# Nanobody substitutions against a Rhizobium antibiotic biosynthesis monooxygenase

The target is an antibiotic biosynthesis monooxygenase from Rhizobium, possibly a single domain of it: MSRPYKFIIAIELHPGTRSEILARAPEVQAATRAEPGCLSYNFFTCTDDPDRLVVVETWKDEAAHASHMEQDHTKRFIAFHEQFHRSLTFETINTGT

The starting binder is a 122-residue nanobody: QVQLQESGGGLVQAGGSLRLSCAASGSSLPLWMMGWYRQAPGKEREFVATITFAGRTNYADSVKGRFTISRDNAKNTVYLQMNSLKPEDTAVYYCAVSHRLVVRSESDYDYWGQGTQVTVSS

Structure prediction before any mutation:
């Protein structure tokens, strides 16, 4: 029995670049949420640190996330946003069931 | 969980070429940073090259113009093409991978290979 595949992407941005990412976030969220197996996909900002973003993703399973990584819109967004990151880490969420 | 399999090392004469490969298996998350490090006998391990998921590269000054790092994201595999090899390139070469974009020190890598010997004879 597969369980939801959940993780957090913690991002630290170069100063002054948040608007570049946020300008594209609605379009990336809409495209990603339309993918089969996407349960949720959201960008979050830190209330008091403009250089911190978090993306929280929940997928039906690992295969749905793997398919997401092959989508053209995903590849284009990664090629665009990587330049603005000072750091990026993945933190898996163990849902335990 | 993630296993790294290095290959391509060996003995080569100065001026020759070798291509190293390192295939990663068992990862469900992107391996954002991939790199090569090397350690010669009696020396500390040193940086050789890195490549990000998006294909951005960085090289040690001692290998620029001679070595090329590349990756195949579909295969989770990183390569090091080593040309114009010199005796001072003799070392054990290690691949290292991380889910992180930025690696400031060796402790930031999540997984390390066992290493492959490269020997360059004069």
């Amino acid at each position: 029995m597969s369980r939801p595949y959940k993780f957090i992407i913690a991002i630290e941005l170069h100063p002054g670049t948040r608007s570049e990412i946020l300008a594209r976030a609605p379009e990336v969220q809409a495209a990603t949420r339309a993918e089969p197996g996407c349960l949720s996909y959201n960008f979050f900002t830190c209330t008091d640190d403009p250089d911190r973003l978090v993306v929280v993703e929940t997928w039906k399973d690992e295969a749905a996330h793997a398919s997401h990584m092959e989508q053209d819109h995903t590849k284009r967004f990664i090629a665009f946003h990587e330049q603005f990151h000072r750091s990026l880490t993945f933190e898996t969420i163990n849902t335990g069931t | 969980q993630v296993q790294l399999q290095e290959s391509g090392g060996g003995l080569v004469q100065a001026g020759g070429s070798l291509r190293l490969s390192c295939a990663a298996s068992g990862s469900s998350l992107p391996l954002w940073m991939m790199g090569w490090y090397r350690q010669a006998p009696g020396k500390e391990r040193e940086f050789v090259a890195t490549i990000t998921f998006a294909g951005r590269t960085n090289y040690a000054d001692s290998v620029k113009g001679r070595f090329t790092i590349s990756r195949d994201n579909a295969k989770n595999t990183v390569y090091l093409q080593m040309n114009s090899l010199k005796p001072e390139d003799t070392a054990v070469y290690y691949c290292a991978v991380s889910h992180r974009l930025v690696v400031r020190s060796e402790s930031d890598y999540d997984y390390w290979g066992q290493g492959t010997q490269v020997t360059v004879s004069s």

Numbering is sequential along each chain and follows no antibody scheme. The target site spans a helical surface, including Met69, Ile78 and Glu82, and strand residues Tyr5 and Arg86 to Phe90. Of the nanobody's binding loops, CDR1 (around position 30) lies across both, CDR2 (around 53) gathers at target Glu82, and CDR3 (around 101) runs beside target Leu88.

All structures and binding outcomes here are computed, not measured. Each mutant is made from and compared with the working design, the best so far, and its substitutions are dropped unless stated otherwise.

## Pro30Arg and Arg100Trp

Binder Pro30 rests on target Met69 and Phe90, and Arg100 on target Thr89. Were the binder to carry both substitutions, how would it fare?

Likely worse than the starting design. No reliable pose emerges, so the new contacts are unknown. A long, charged arginine may fit poorly on the nonpolar patch that proline covers.

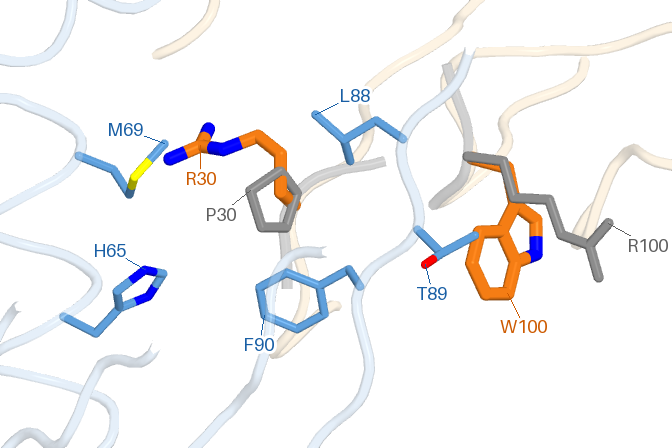
Pro30Arg and Arg100Trp near target Met69, Thr89 and Phe90, with old side chains gray, new ones orange and target residues blue. Only one of the repeated predictions is pictured each time, with dashes for its possible hydrogen bonds; only those that persist from model to model count as bonds in the text.

## Arg56Lys and Leu101Gly

Binder Arg56 forms a salt bridge with target Glu82. Leu101 touches target Glu82, His85 and Leu88, sharing a backbone hydrogen bond with the last. Is this mutant a better binder?

No, it is predicted to be poorer, and its placement is uncertain. Glycine can still make backbone bonds, but it removes leucine's bulk and may loosen the loop.

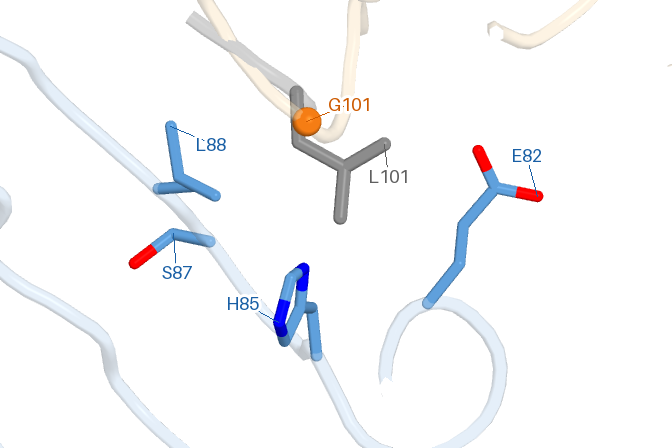
Leu101Gly beside target Glu82, His85 and Leu88.

## Pro30Ser, Trp32Tyr and Leu101Gly

Binder Trp32 lies against target Ile78, Leu88 and Phe90 and hydrogen-bonds to Glu82. Pro30 covers target Met69, and Leu101 meets target Leu88. If only improvements are worth keeping, does this mutant qualify?

It does not; predicted binding goes down. The pose is unresolved, but shrinking all three side chains plausibly uncovers nonpolar surface.

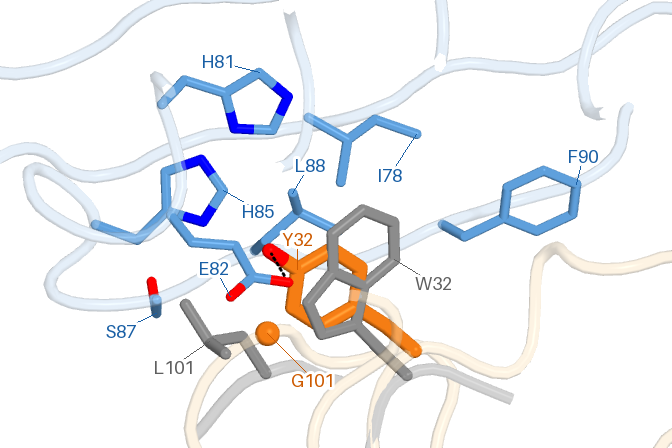
Trp32Tyr and Leu101Gly near target Ile78, Glu82 and Leu88.

## Leu29Pro and Phe53Tyr

Binder Leu29 touches target Tyr5, Phe7 and Phe90, while Phe53 sits on target Met69 and Ile78. If both are replaced, does binding go down?

No, it is predicted to go up, and this becomes the working design. Pro29 retains only target Phe90, and Tyr53 keeps phenylalanine's partners. The contacts do not explain the gain, though proline's restricted backbone might hold CDR1 in a useful shape.

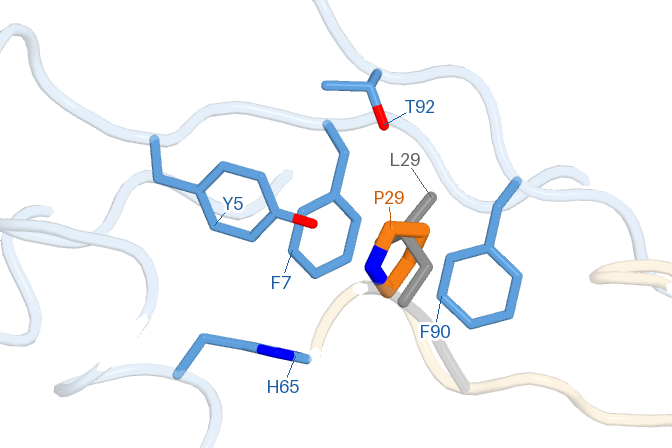
Leu29Pro beside target Tyr5, Phe7 and Phe90.

## Tyr53Trp and Arg56Lys

Binder Tyr53 covers target Met69 and Ile78, while Arg56 pairs with target Glu82 and touches Gln83. How would this mutant fare against the working design?

Likely worse. Trp53 additionally reaches target Lys75, but Lys56 only grazes Glu82, and the salt bridge disappears. Binder Trp32 also loses its hydrogen bond to target Glu82 and its contact with Phe90, suggesting that the disturbance spreads to CDR1.

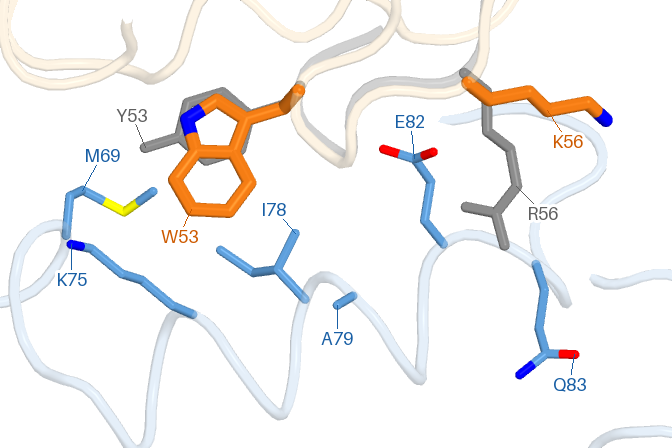
Tyr53Trp and Arg56Lys near target Met69, Lys75, Ile78 and Glu82.

## Tyr53Arg, Arg56Lys and Leu101Glu

Binder Tyr53 lies on target Met69 and Ile78, while binder Arg56 and Leu101 both meet target Glu82. Does this version bind better?

No, it is predicted to be far poorer, with no dependable pose. Charges replace two packing side chains, and Glu101 could be repelled by target Glu82.

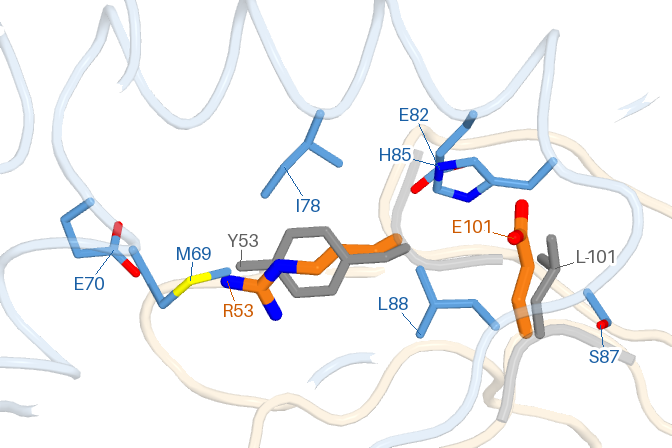
Leu101Glu and Tyr53Arg near target Met69, Ile78, Glu82 and Leu88.

## Pro29Ile and Arg56Lys

Binder Pro29 contacts target Phe90, and Arg56 bridges to target Glu82. Does this pair qualify as an improvement?

It does not; predicted binding falls sharply, and the new contacts cannot be assigned. Isoleucine lacks proline's backbone constraint, and lysine lacks arginine's broad hydrogen-bonding group. Either loss could matter.

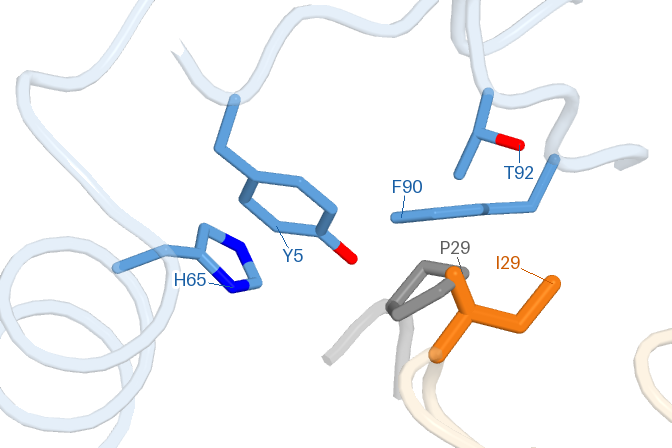
Pro29Ile beside target Tyr5, His65 and Phe90.

## Pro30Val and Tyr53Phe

Binder Pro30 nestles among target His65, Met69 and Phe90, and Tyr53 touches target Met69 and Ile78. Do these substitutions lower binding?

Yes, it is predicted to drop. Phe53 keeps the same partners, but Val30 holds only target Met69. Binder Trp32 loses target Phe90 and its hydrogen bond to Glu82, although binder Val102 gains target Arg86. Proline may help seat the nearby tryptophan.

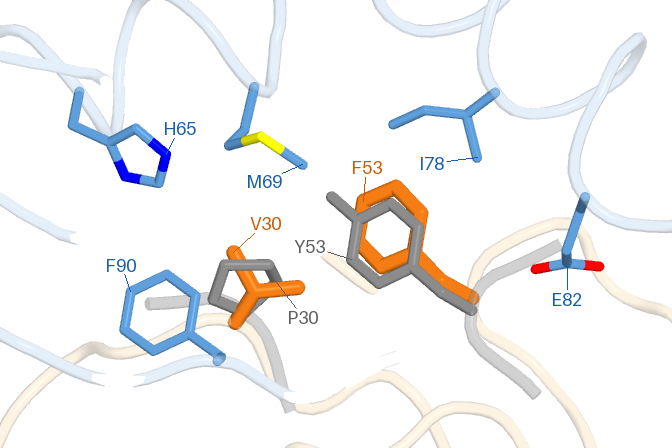
Tyr53Phe and Pro30Val near target His65, Met69, Ile78 and Phe90.

## Arg56Asn and His99Ser

Binder Arg56 pairs with target Glu82, and His99 leans on target Phe90. How would a binder with both substitutions fare?

Likely much worse, and no clear pose emerges. Neutral asparagine cannot form a salt bridge, and serine may be too short to reach the aromatic ring.

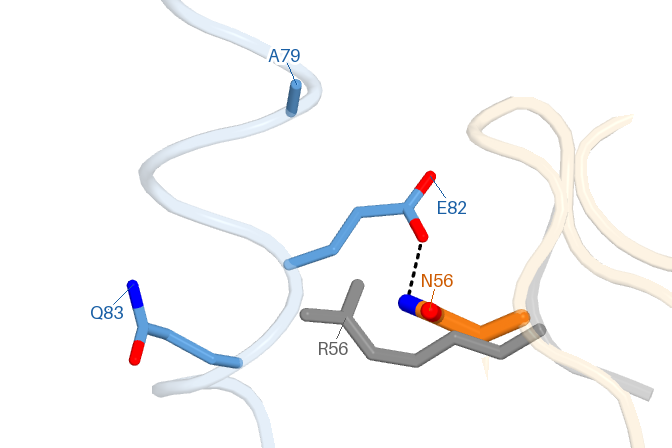
Arg56Asn beside target Ala79, Glu82 and Gln83.

## Arg56Tyr and Leu101Gly

Binder Arg56 meets target Glu82 and Gln83, while Leu101 fits against target Glu82, His85, Ser87 and Leu88. Is this mutant the better binder?

No, it is expected to be far poorer. Its position is uncertain, but removing a charge pair and leucine's packing could weaken two loops' hold at once.

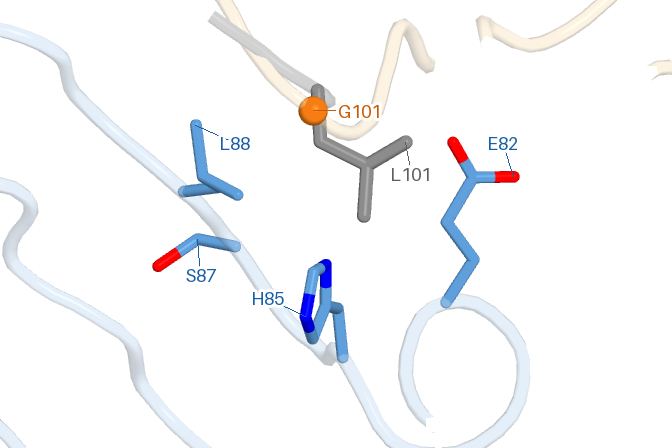
Leu101Gly with target Glu82, His85, Ser87 and Leu88.

## Pro30Ile and Arg100Ser

Binder Pro30 contacts target His65, Met69 and Phe90, whereas Arg100 only brushes target Leu88 and Thr89. Does this mutant earn a place?

It does not; predicted binding declines, and the pose is unsettled. Isoleucine is nonpolar too, so proline's shape may be what counts, though Arg100Ser could contribute.

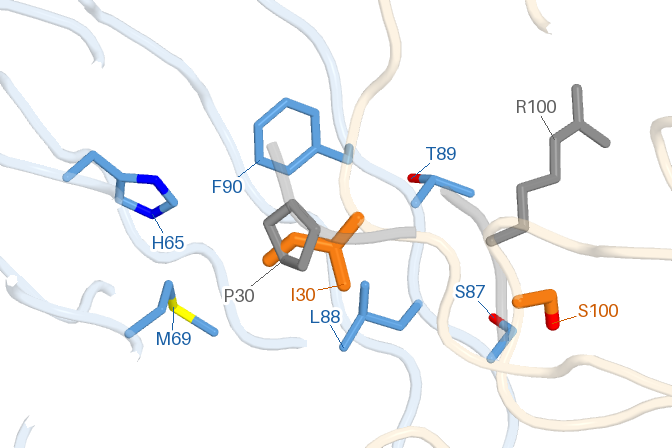
Pro30Ile and Arg100Ser near target Met69, Thr89 and Phe90.

## Trp32His and Arg100Trp

Binder Trp32 spans target Ile78, Leu88 and Phe90 and hydrogen-bonds to Glu82. Arg100 skims the target strand. Does replacing them reduce binding?

Yes, predicted binding drops steeply, leaving no trustworthy pose. Histidine can donate a hydrogen bond, but its smaller ring probably cannot span helix and strand.

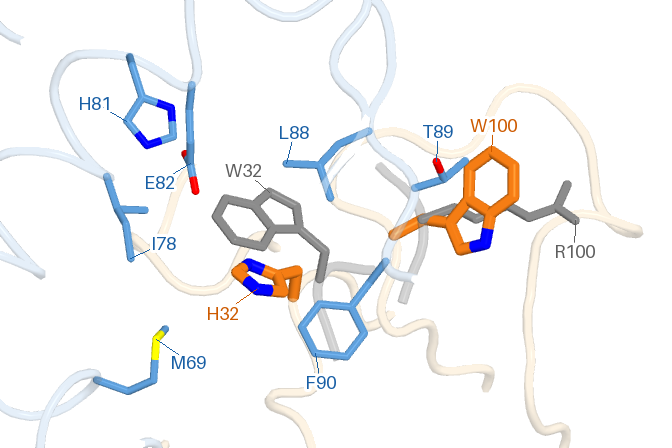
Trp32His and Arg100Trp near target Ile78, Glu82, Thr89 and Phe90.

## Ser28Arg, Pro29Val and Leu101Val

Binder Ser28 touches target Tyr5, Pro29 meets target Phe90, and Leu101 pairs its backbone with target Leu88. How would this mutant compare with the working design?

Likely much worse, with its contacts undetermined. Crowding at 28, lost rigidity at 29 and shorter reach at 101 are all possible causes.

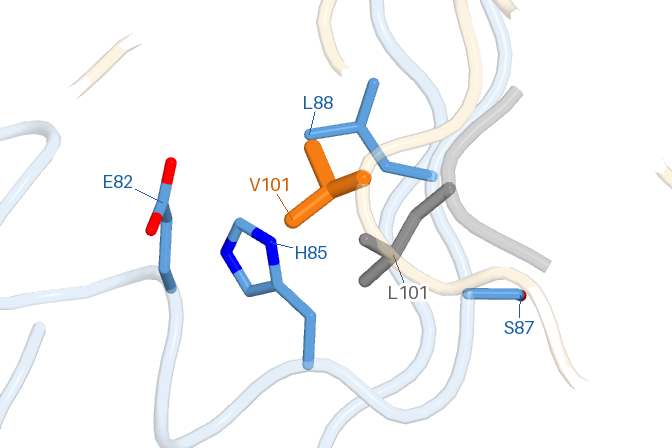
Leu101Val beside target His85, Ser87 and Leu88.

## Pro29Thr and Arg100Phe

Binder Pro29 rests on target Phe90, and Arg100 lightly touches target Leu88 and Thr89. Is this version a stronger binder?

No, it is predicted to be far weaker and cannot be placed reliably. Losing proline may relax CDR1, although the effect of Arg100Phe cannot be separated out.

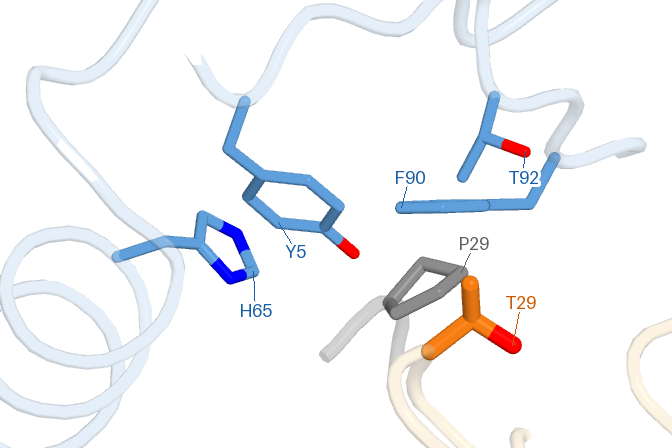
Pro29Thr beside target Tyr5, Phe90 and Thr92.

## Ser28Tyr, His99Tyr and Leu101Ile

Binder Ser28 contacts target Tyr5, His99 meets target Phe90, and Leu101 lies along target Ser87 and Leu88. Does this combination qualify as a gain?

It does not; modelled binding goes down. With no convincing pose, the cause is open: the tyrosines may crowd the interface, or isoleucine's branching may fit poorly.

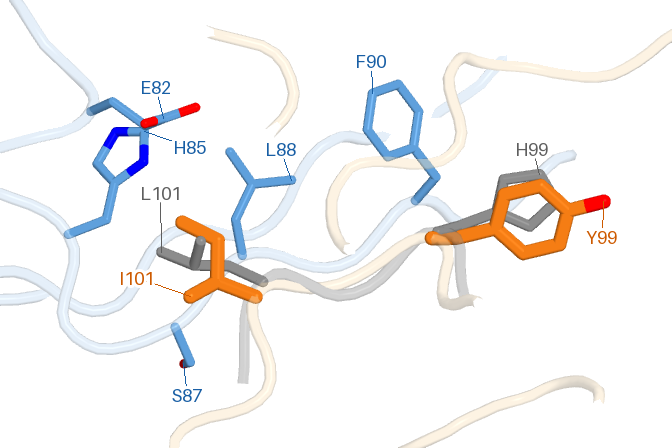
Leu101Ile and His99Tyr near target His85, Leu88 and Phe90.

## Val102Phe and Ser107Gly

Binder Val102 touches target Ser87, while Ser107, also in CDR3, has no lasting target contact. If both change, does binding go down?

No, predicted binding rises greatly, and this becomes the working design. Phe102 merely brushes target Arg86, Gly107 makes no steady contact, and binder Leu101 loses its contact with target Glu82. These contacts do not account for the gain, which might reflect a more favorable loop shape.

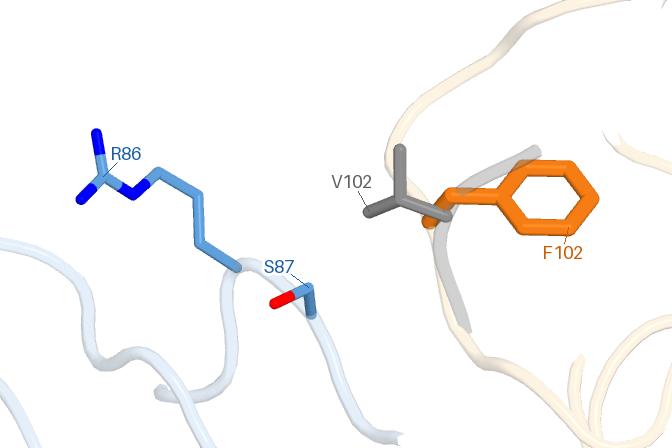
Val102Phe beside target Arg86 and Ser87.

## Trp32Val and Arg100Thr

Binder Trp32 contacts target Ile78, Glu82, Leu88 and Phe90, and Arg100 rests on target Thr89. How would the binder fare with these substitutions?

Likely far worse, with no well-defined pose. Valine offers neither tryptophan's broad face nor its side-chain hydrogen bond, and probably leaves a central gap.

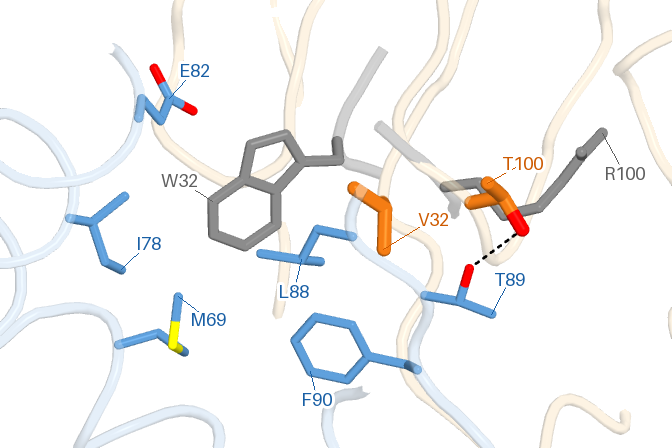
Trp32Val and Arg100Thr near target Ile78, Glu82, Thr89 and Phe90.

## Ser28Gly, Arg104Val and Tyr109Phe

Binder Ser28 touches and hydrogen-bonds to target Tyr5. Arg104 and Tyr109 in CDR3 have no persistent target partners. Is this mutant a better binder?

Yes, it is predicted to be better and becomes the working design. The Gly28 backbone hydrogen-bonds to target Glu62. Binder Pro30 gains contact with target His65, Leu101 with target Ser87, and binder Glu106 forms a salt bridge with target Arg86. Glycine may let CDR1 settle, and removing Arg104's charge may ease the approach to Arg86, but no substitution can be credited alone.

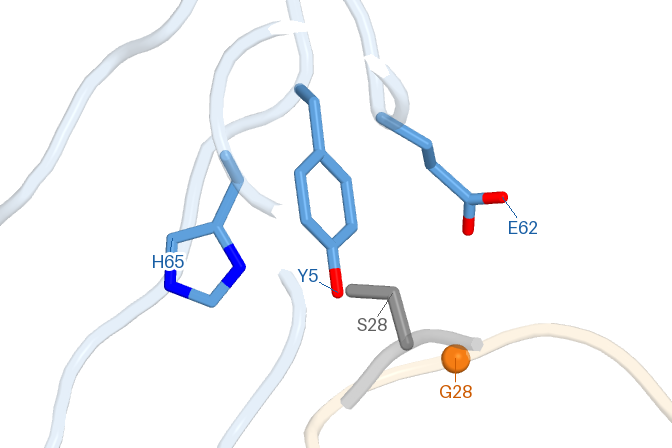
Ser28Gly beside target Tyr5, Glu62 and His65.

## Pro29Gln, Ala54Leu and His99Ile

Binder Pro29 touches target Phe90, Ala54 bonds through its backbone to target Glu82, and His99 grazes target Leu88 and Phe90. Do these substitutions lower binding?

Yes, a large drop is predicted, and the pose is uncertain. Leucine may crowd target Glu82, while glutamine may loosen CDR1.

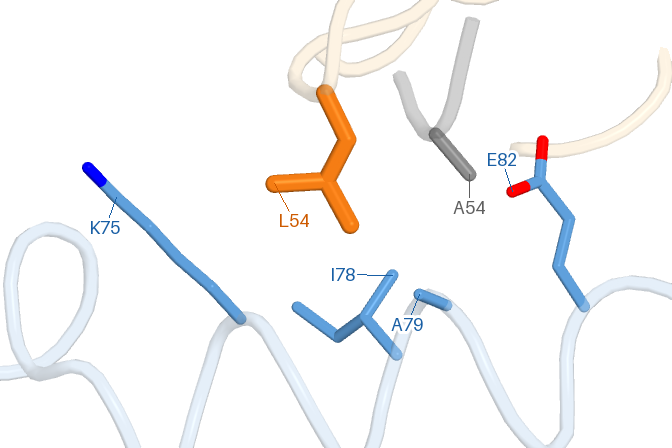
Ala54Leu beside target Ile78, Ala79 and Glu82.

## The resulting design

The best design overall, predicted to bind far better than the start, carries Ser28Gly, Leu29Pro, Phe53Tyr, Val102Phe, Arg104Val, Ser107Gly and Tyr109Phe: QVQLQESGGGLVQAGGSLRLSCAASGSGPPLWMMGWYRQAPGKEREFVATITYAGRTNYADSVKGRFTISRDNAKNTVYLQMNSLKPEDTAVYYCAVSHRLFVVSEGDFDYWGQGTQVTVSS

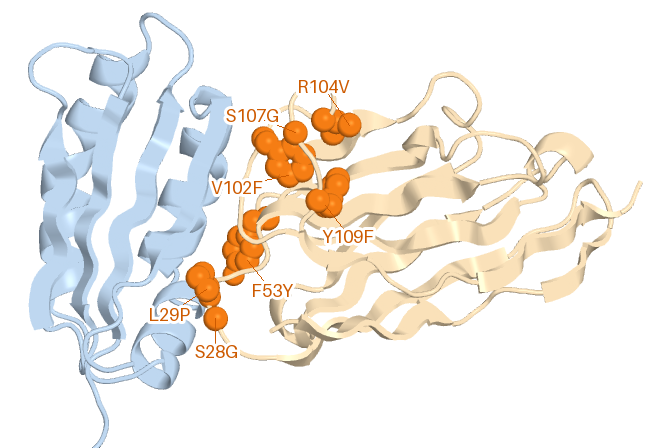
The whole final complex, with the target pale blue, the binder pale orange and side chains that differ from the start as orange spheres.

## What this target wants from a binder

The predictions favor rings over the target's nonpolar patch of Met69, Ile78, Leu88 and Phe90: prolines at binder positions 29 and 30, tryptophan at 32 and tyrosine at 53. They also favor surrounding target Glu82 with hydrogen bonds, from binder Trp32, Thr52 and the backbones of Tyr53 and the small Ala54. Arginine remains preferred at 56, although in the final model it rests on target Gln83 without the earlier salt bridge.

Along the target strand, the favored design pairs binder Leu101's backbone with target Leu88 and sets the acidic binder Glu106 against target Arg86. Predicted gains also accompany changes at the margins, including glycines at 28 and 107 and nonpolar residues at 102, 104 and 109.

The predictions disfavor mutants that replace either proline, shrink Trp32, or give up Arg56, Arg100 or Leu101. Because every mutant combines substitutions, each preference at a single position remains an inference.